# Mutating a helical minibinder against an NlpC/P60 family protein

The starting design is an 80-residue minibinder that lays its second and third helices across a surface made mostly of loops. That surface belongs to the target, an NlpC/P60 family protein from Pseudomonadota.

Target sequence: MMWNKQTAIRYLQTHARPASISSCAQYTREAVQAGGIHLMRTGLAKDYGSSLVGAGFYEVHGDPQPGDVVVIQATGAHTAGHMAMFDGQIWISDFRQLHGFYPGPEYRIHRPAYKIYRHD

Starting design: DIEIIKGMSPKDAFEYIFLSFIFGILASKKAFLVPLYLRLQAEKNPSKKTRKIIKKILILDDIFYVIQEKIKKIKKKAKQ

Modelled complex:
Amino acid sequence: MMWNKQTAIRYLQTHARPASISSCAQYTREAVQAGGIHLMRTGLAKDYGSSLVGAGFYEVHGDPQPGDVVVIQATGAHTAGHMAMFDGQIWISDFRQLHGFYPGPEYRIHRPAYKIYRHD
Amino acid sequence: DIEIIKGMSPKDAFEYIFLSFIFGILASKKAFLVPLYLRLQAEKNPSKKTRKIIKKILILDDIFYVIQEKIKKIKKKAKQ
């Protein structure tokens, strides 16, 4: 199985909506799968870390690279958490995120725990 | 969307229609501003004017996000 992070990134760049439609996990999972890696579905974005590790991703620290996936824990009314992929300039989920991987003001204020994952 | 409005109180229906109208206007502006933002973000030593433009784009992005979150909340309530 061959990982093509550029194909995964293009999937999100092509499908991203003008704003979130509450489908960040679906979009990010579909992007990973378009890149050639099958990702086991979980019910909530916040729980995707084990699926990513099971698919051969590993946790990273420092500056993100194209194709990296972030998994963010819940905060306030956002009980599902969040997922997104880095395209080299911005993070993209079901929408383009201009402020970084935290998708909205509540996330940026509370800064819930997150992990970033990479596949070679 | 007529079918989703049927599940709403009159107050919620008005708010949904109004916010959806505002959302449409802001969505067209965001589509124009994303390529501009990406070009400006890539500058090594941005001018004071450039930094001000970046801040305005990010404020608009937050307004757009918050409006969509309100729309989603009204739609979710109507389905219950």
């Amino acid at each position: 199985m061959m990982w093509n992070k550029q194909t995964a990134i293009r999937y999100l760049q092509t499908h991203a909506r003008p704003a979130s439609i509450s489908s960040c996990a679906q979009y990010t999972r579909e992007a990973v799968q378009a890149g050639g890696i099958h990702l086991m579905r979980t019910g909530l974005a916040k729980d995707y870390g084990s699926s990513l590790v099971g698919a051969g991703f590993y946790e990273v620290h420092g500056d993100p690279q194209p194709g990296d996936v972030v998994v963010i824990q819940a905060t306030g009314a956002h009980t599902a958490g969040h997922m997104a992929m880095f395209d080299g300039q911005i993070w993209i989920s079901d929408f383009r995120q201009l402020h970084g991987f935290y998708p909205g003001p509540e996330y940026r204020i509370h800064r819930p725990a997150y992990k970033i994952y990479r596949h070679d | 969307d007529i079918e989703i409005i049927k599940g709403m109180s009159p107050k919620d229906a008005f708010e949904y229609i109004f916010l959806s109208f505002i959302f449409g206007i802001l969505a067209s502006k965001k589509a124009f501003l994303v390529p501009l933002y990406l070009r400006l973000q890539a500058e090594k030593n941005p001018s004071k004017k450039t930094r001000k433009i970046i801040k305005k784009i990010l404020i608009l992005d937050d307004i757009f996000y918050v409006i969509q979150e309100k729309i989603k909340k009204i739609k979710k309530k109507a389905k219950q």

Every structure and every verdict on binding here comes from computational prediction, not measurement.

On binder helix 2, Phe23 rests on target Ala19, Tyr37 on target Leu98, and Leu38 on target Gln89 and Ile90. On helix 3, Leu58 and Asp61 meet target Leu98 and His99, while Asp62 forms a salt bridge with target Arg108. Tyr65 lies against target Phe95 and Pro103 to Pro105, and Phe64, Gln68 and Lys72 follow the target loop from Pro18 to Ser22.

Each candidate is made from, and compared with, the best design so far, called the parent. All mutations are in the binder.

## Lysine 30 to alanine, alanine 31 to proline

With these two mutations, the modelled interface deteriorates. Ala30 cannot replace the hydrogen bond from Lys30 to the backbone of target Pro18, and position 31 has no steady contact in either form. Elsewhere, Gln41 gains a hydrogen bond to target Gln89 while Lys72 loses one to target Ser20. Neither mutation can be blamed individually, and the parent stays.

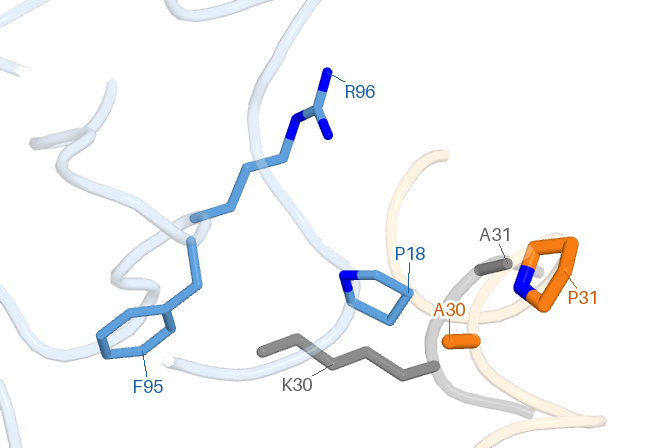
Lysine 30 to alanine and alanine 31 to proline, with old side chains gray, new ones orange, and target Pro18, Phe95 and Arg96 blue. The close-ups each come from a single predicted structure, whose polar contacts are dashed; the description keeps to bonds found in a majority of the models.

## Phenylalanine 64 to lysine

Lysine here is predicted to be deleterious. Phe64 covers target Pro18 and Ala19, whereas Lys64 offers a hydrogen bond to that proline's backbone. Binder Lys30, Leu38 and Lys72 also lose hydrogen bonds. A polar bond seems a poor exchange for a ring against this nonpolar patch, and Phe64 is retained.

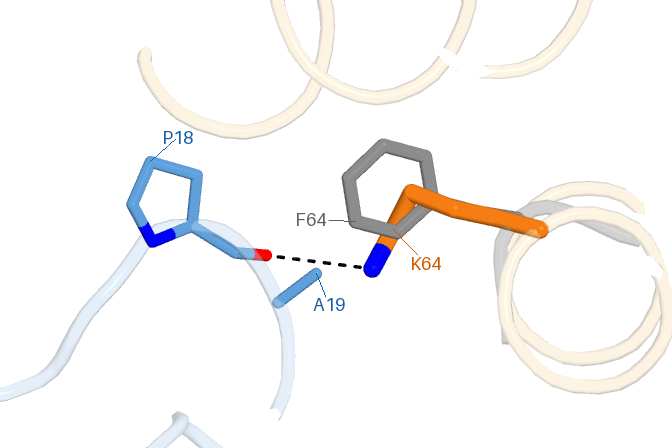
Phenylalanine 64 to lysine, beside target Pro18 and Ala19.

## Valine 34 to tyrosine, tyrosine 65 to serine

The modelled interface deteriorates sharply, and the binder can no longer be placed with confidence. In the parent, Val34 only grazes target Arg96 and Leu98, while Tyr65 spans target Phe95, Pro103, Gly104 and Pro105. Serine is probably too small to cover that surface, though added bulk at 34 may also matter. Both mutations are dropped.

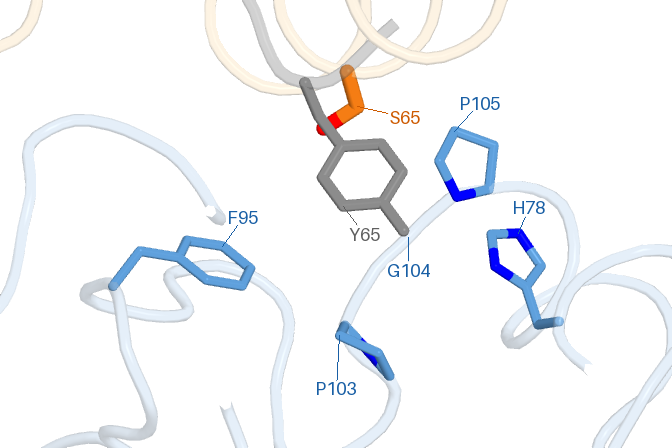
Tyrosine 65 to serine, with target His78, Phe95 and Pro103 to Pro105.

## Leucine 58 to asparagine, aspartate 62 to phenylalanine, glutamate 69 to arginine

This set is predicted to be strongly deleterious and is discarded. No reliable pose emerges, so we reason from the parent. Asparagine offers less nonpolar surface than leucine to target Leu98 and His99, and phenylalanine cannot form a salt bridge with target Arg108. Binder Glu69 only brushes target His78, although its charge reversal could contribute.

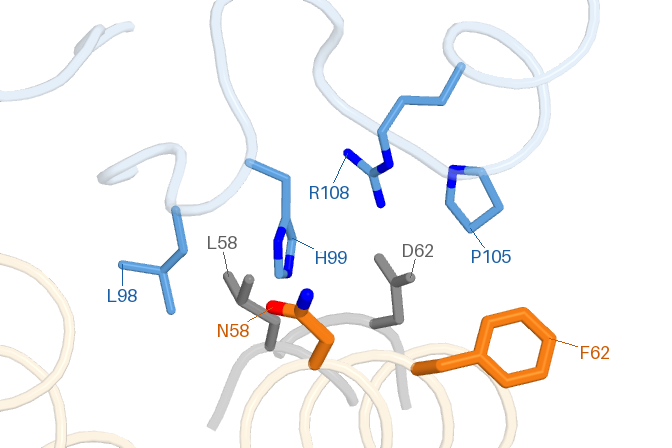
Aspartate 62 to phenylalanine and leucine 58 to asparagine, near target Leu98, His99 and Arg108.

## Lysine 30 to alanine, lysine 56 to isoleucine, glutamine 68 to asparagine

The modelled interface improves, and this candidate becomes the parent. The shorter Asn68 preserves glutamine's contact with target Ala19 and its hydrogen bond to the backbone of target Ser20. Ala30 gives up the bond to target Pro18, and position 56 makes no steady contact before or after.

Elsewhere, Val34 settles against target Leu98 and Gln41 engages target Gln89, while binder Asp61, Asp62 and Phe64 lose some packing. This suggests a shift in seating, which cannot be credited to any single mutation.

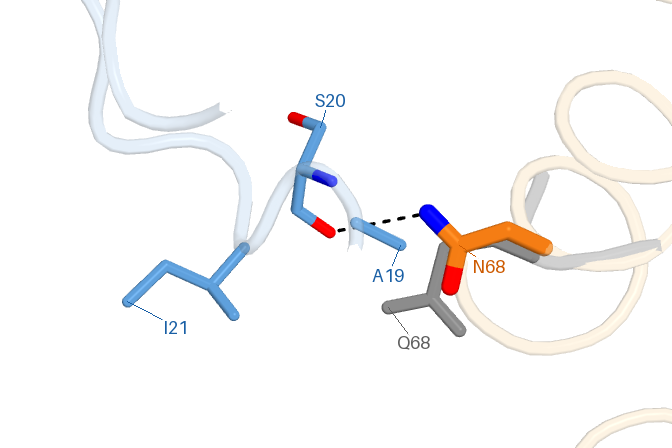
Glutamine 68 to asparagine, with target Ala19, Ser20 and Ile21.

## Phenylalanine 64 to methionine, tyrosine 65 to methionine, lysine 72 to arginine

Together these are predicted to be highly deleterious, so the parent stands. Met64 loses target Ala19 and scarcely reaches target Pro18. Met65 keeps target Phe95 but releases the target's Pro103 to Pro105 stretch. Arg72 bonds to the backbone of target Ser20 and loses target Ser22. Flexible methionines plausibly cover these patches less well than flat rings.

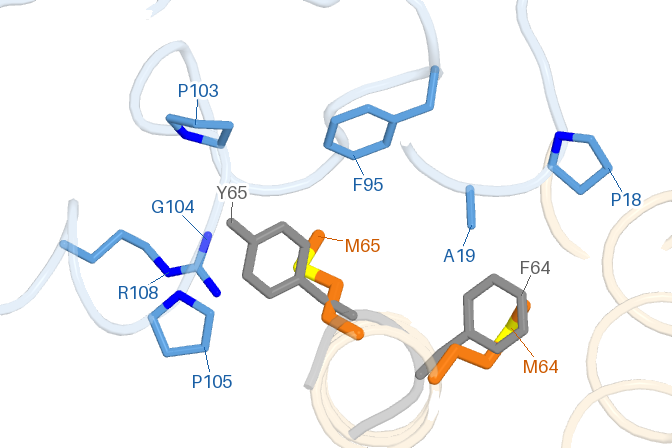
Tyrosine 65 and phenylalanine 64 to methionine, with target Pro18, Ala19, Phe95 and Pro103 to Pro105.

## Glycine 7 to lysine, valine 66 to leucine

This pair is predicted to be beneficial and is carried forward. Val66 hardly reaches target Pro105, but the longer leucine rests against its ring. Asp61 and Asp62 also regain packing against target His99. Position 7, on helix 1, has no steady target contact, so the new nonpolar contact is the likelier explanation, though it is not tested alone.

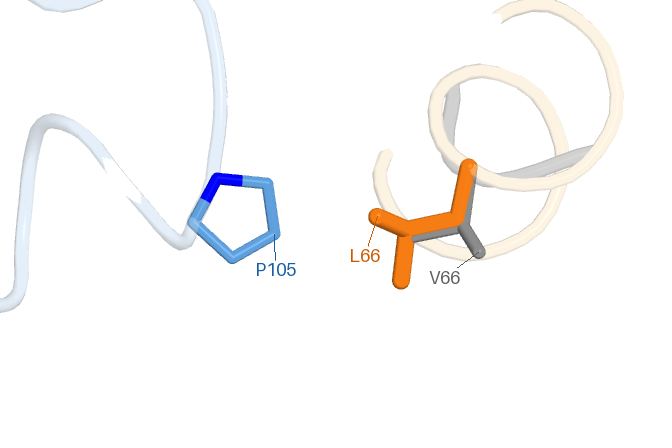
Valine 66 to leucine, beside target Pro105.

## Aspartate 62 to tyrosine, leucine 66 to tyrosine

With two tyrosines, the modelled interface deteriorates severely, leaving no dependable pose. The parent, which is kept, uses Asp62 to bond with target His99 and Arg108, and both positions touch target Pro105. Losing the charge, crowding neighbouring helical turns with rings, or both could explain the result.

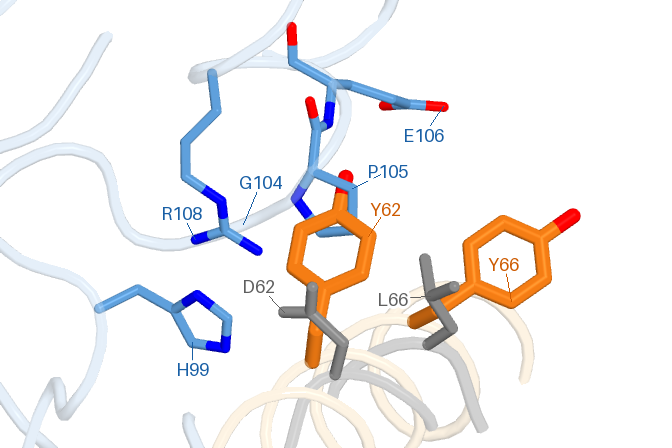
Aspartate 62 and leucine 66 to tyrosine, overlaid on the parent's pose near target His99, Pro105 and Arg108.

## Phenylalanine 23 to tyrosine, tyrosine 37 to arginine, alanine 42 to methionine

The combination is predicted to be strongly deleterious and is set aside, its placement uncertain. In the parent, Tyr37 both lies against target Leu98 and bonds to its backbone, a double role arginine may not fill. A new hydroxyl near target Ala19 or a longer side chain near target Gln89 could also interfere.

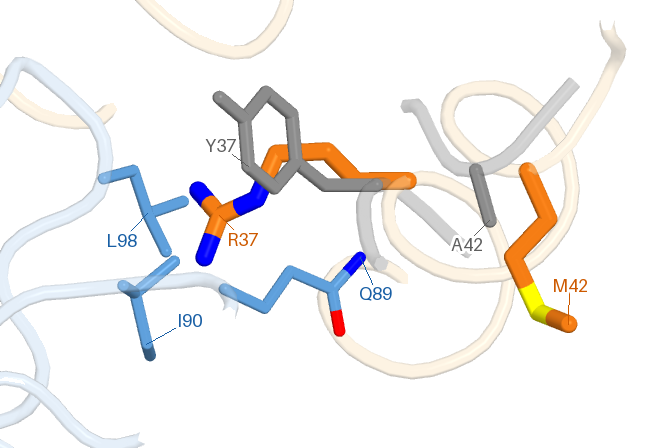
Tyrosine 37 to arginine and alanine 42 to methionine, overlaid on the parent's pose with target Gln89, Ile90 and Leu98.

## Alanine 31 to proline

With proline alone, the modelled interface improves, giving a new parent. Neither residue steadily touches the target, so contacts do not explain the gain, though proline may restrict the local backbone usefully. Ala30 and Pro31 were predicted to be deleterious together in the starting design, so their effect appears to depend on the surrounding sequence.

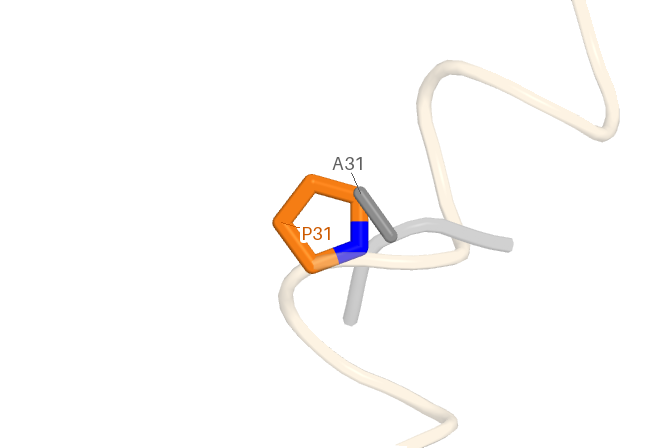
Alanine 31 to proline, with no target residue near enough to draw.

## Isoleucine 22 to proline, glutamine 41 to lysine, lysine 70 to arginine

These mutations are predicted to be roughly neutral and are not adopted. Binder positions 22 and 70 remain without steady contacts. Lys41 replaces glutamine's packing and hydrogen bond at target Gln89 with a bond to that residue's backbone, while binder Leu38 loses its own bond there. Some rearrangement at this site seems tolerable.

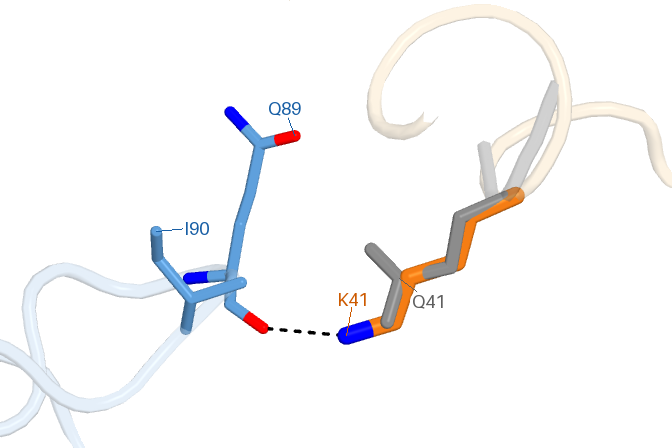
Glutamine 41 to lysine, with target Gln89 and Ile90.

## Glutamine 41 to tyrosine

This single mutation is predicted to be severely deleterious. Gln41 touches and hydrogen-bonds to target Gln89, whereas the tyrosine candidate has no convincing pose. Since the candidate bearing lysine is tolerated, the site may accept a slender, flexible side chain but not this bulky ring. Gln41 stays.

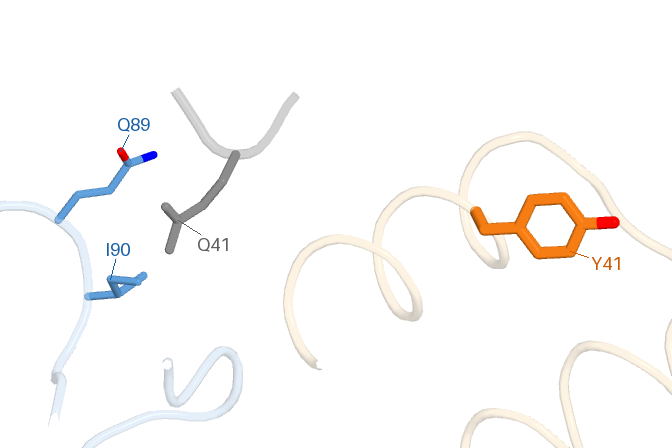
Glutamine 41 to tyrosine, overlaid on the parent's pose beside target Gln89 and Ile90.

## Leucine 38 to glutamine, leucine 58 to glutamine

The modelled interface deteriorates greatly, and both leucines are kept. Gln38 nearly loses touch with target Gln89 and Ile90. Gln58 still meets target His99 but trades packing against target Leu98 for a bond to its backbone. Asp61 and Asp62 also lose packing with target His99. Polar amides appear to be poor substitutes at one or both sites.

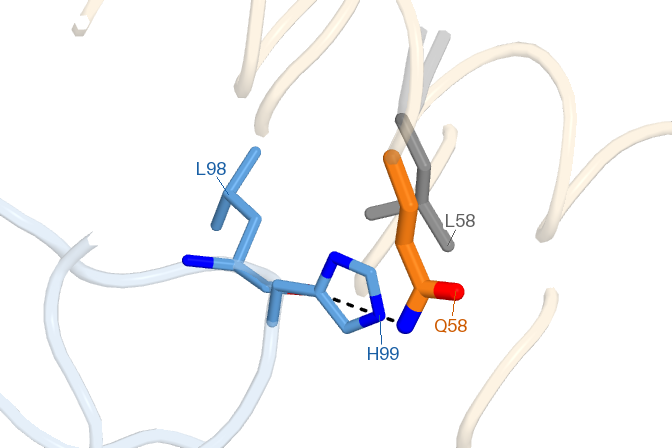
Leucine 58 to glutamine, with target Leu98 and His99.

## Isoleucine 57 to methionine, phenylalanine 64 to glycine

A large deterioration of the modelled interface rules out this pair. Position 57 loses only a glancing contact with target Leu98, but Gly64 leaves target Pro18 and Ala19 uncovered. Glycine also tends to destabilize helices. The result agrees with the earlier suggestion that the ring at 64 matters.

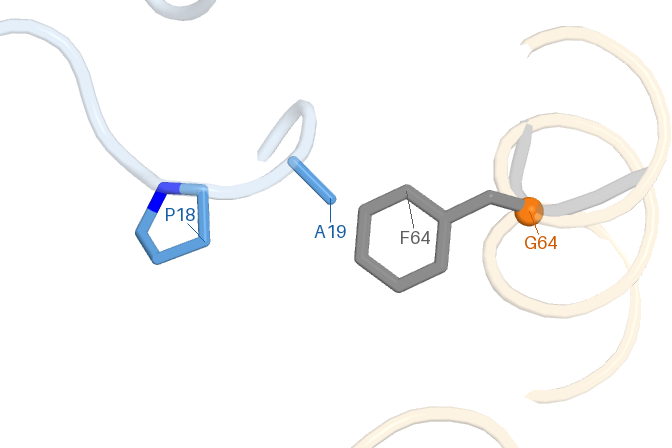
Phenylalanine 64 to glycine, beside target Pro18 and Ala19.

## Leucine 58 to glutamate, leucine 66 to valine, asparagine 68 to glutamine

These changes are predicted to be highly deleterious and are not retained. Glu58 keeps packing with target His99 but loses target Leu98, Val66 retreats from target Pro105, and Gln68 makes the same contacts as asparagine. A charge beside the target's leucine is a plausible cost, but it cannot be separated from the two reversions.

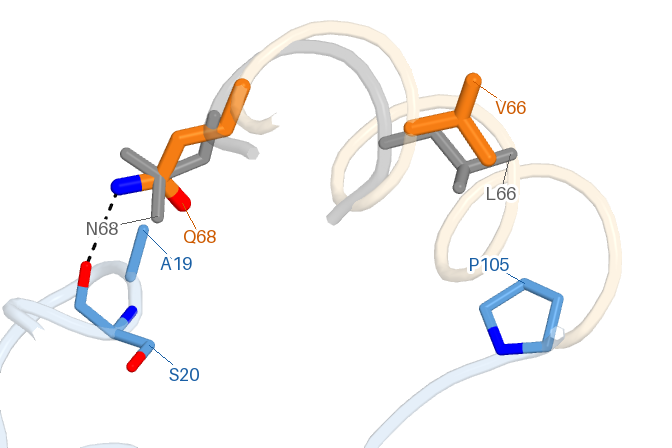
Asparagine 68 to glutamine and leucine 66 to valine, with target Ala19, Ser20 and Pro105.

## Leucine 38 to aspartate, aspartate 62 to alanine, lysine 72 to serine

Here the modelled interface deteriorates drastically, with no trustworthy pose, and the parent remains. Judging from the parent, Asp38 would put a charge beside nonpolar target Ile90, Ala62 cannot pair with target Arg108, and Ser72 is probably too short to reach target Ser20 and Ser22.

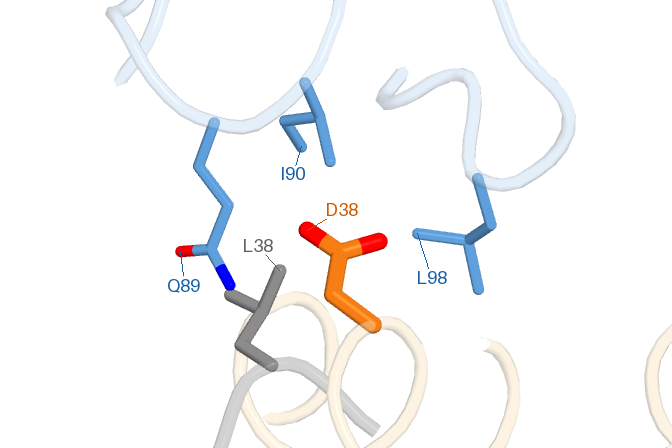
Leucine 38 to aspartate, overlaid on the parent's pose with target Gln89, Ile90 and Leu98.

## The resulting design and what the target favors

The best design carries glycine 7 to lysine, lysine 30 to alanine, alanine 31 to proline, lysine 56 to isoleucine, valine 66 to leucine and glutamine 68 to asparagine. Its interface is modelled with confidence and is predicted to be far better than the starting one.

Final design: DIEIIKKMSPKDAFEYIFLSFIFGILASKAPFLVPLYLRLQAEKNPSKKTRKIIKIILILDDIFYLINEKIKKIKKKAKQ

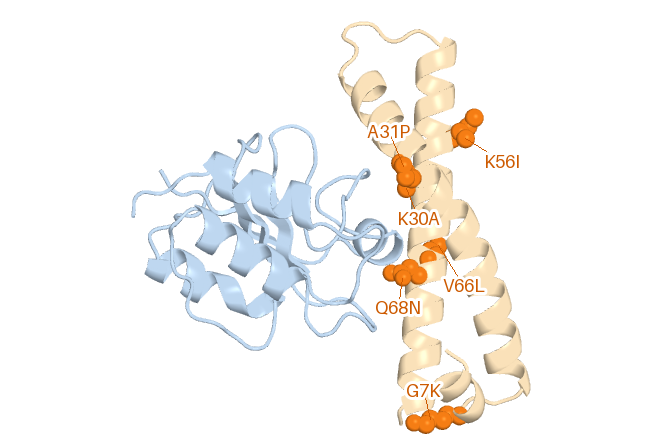
The final complex, with the target pale blue, the binder pale orange, and side chains that differ from the start as orange spheres.

The predictions favor nonpolar coverage of the target's loops. Aromatic rings suit binder positions 23 and 64 at the target's Pro18 and Ala19 patch, 37 at target Leu98, and 65 across target Phe95 and Pro103 to Pro105. Leucines suit 38, 58 and 66, against target Ile90, Leu98 and Pro105 respectively.

The favored polar partners are Asp62 for target His99 and Arg108, a slender side chain such as Gln41 for target Gln89, and Asn68 and Lys72 for the target's Ser20 to Ser22 loop. Binder Pro31 is predicted to help in this sequence without a steady contact.

The predictions disfavor replacing the interface rings, making the leucines polar or charged, removing the acid at 62, and placing tyrosine at 41. Only binder positions 31, 41 and 64 are tested singly, so the other preferences are inferred from contacts and grouped mutations.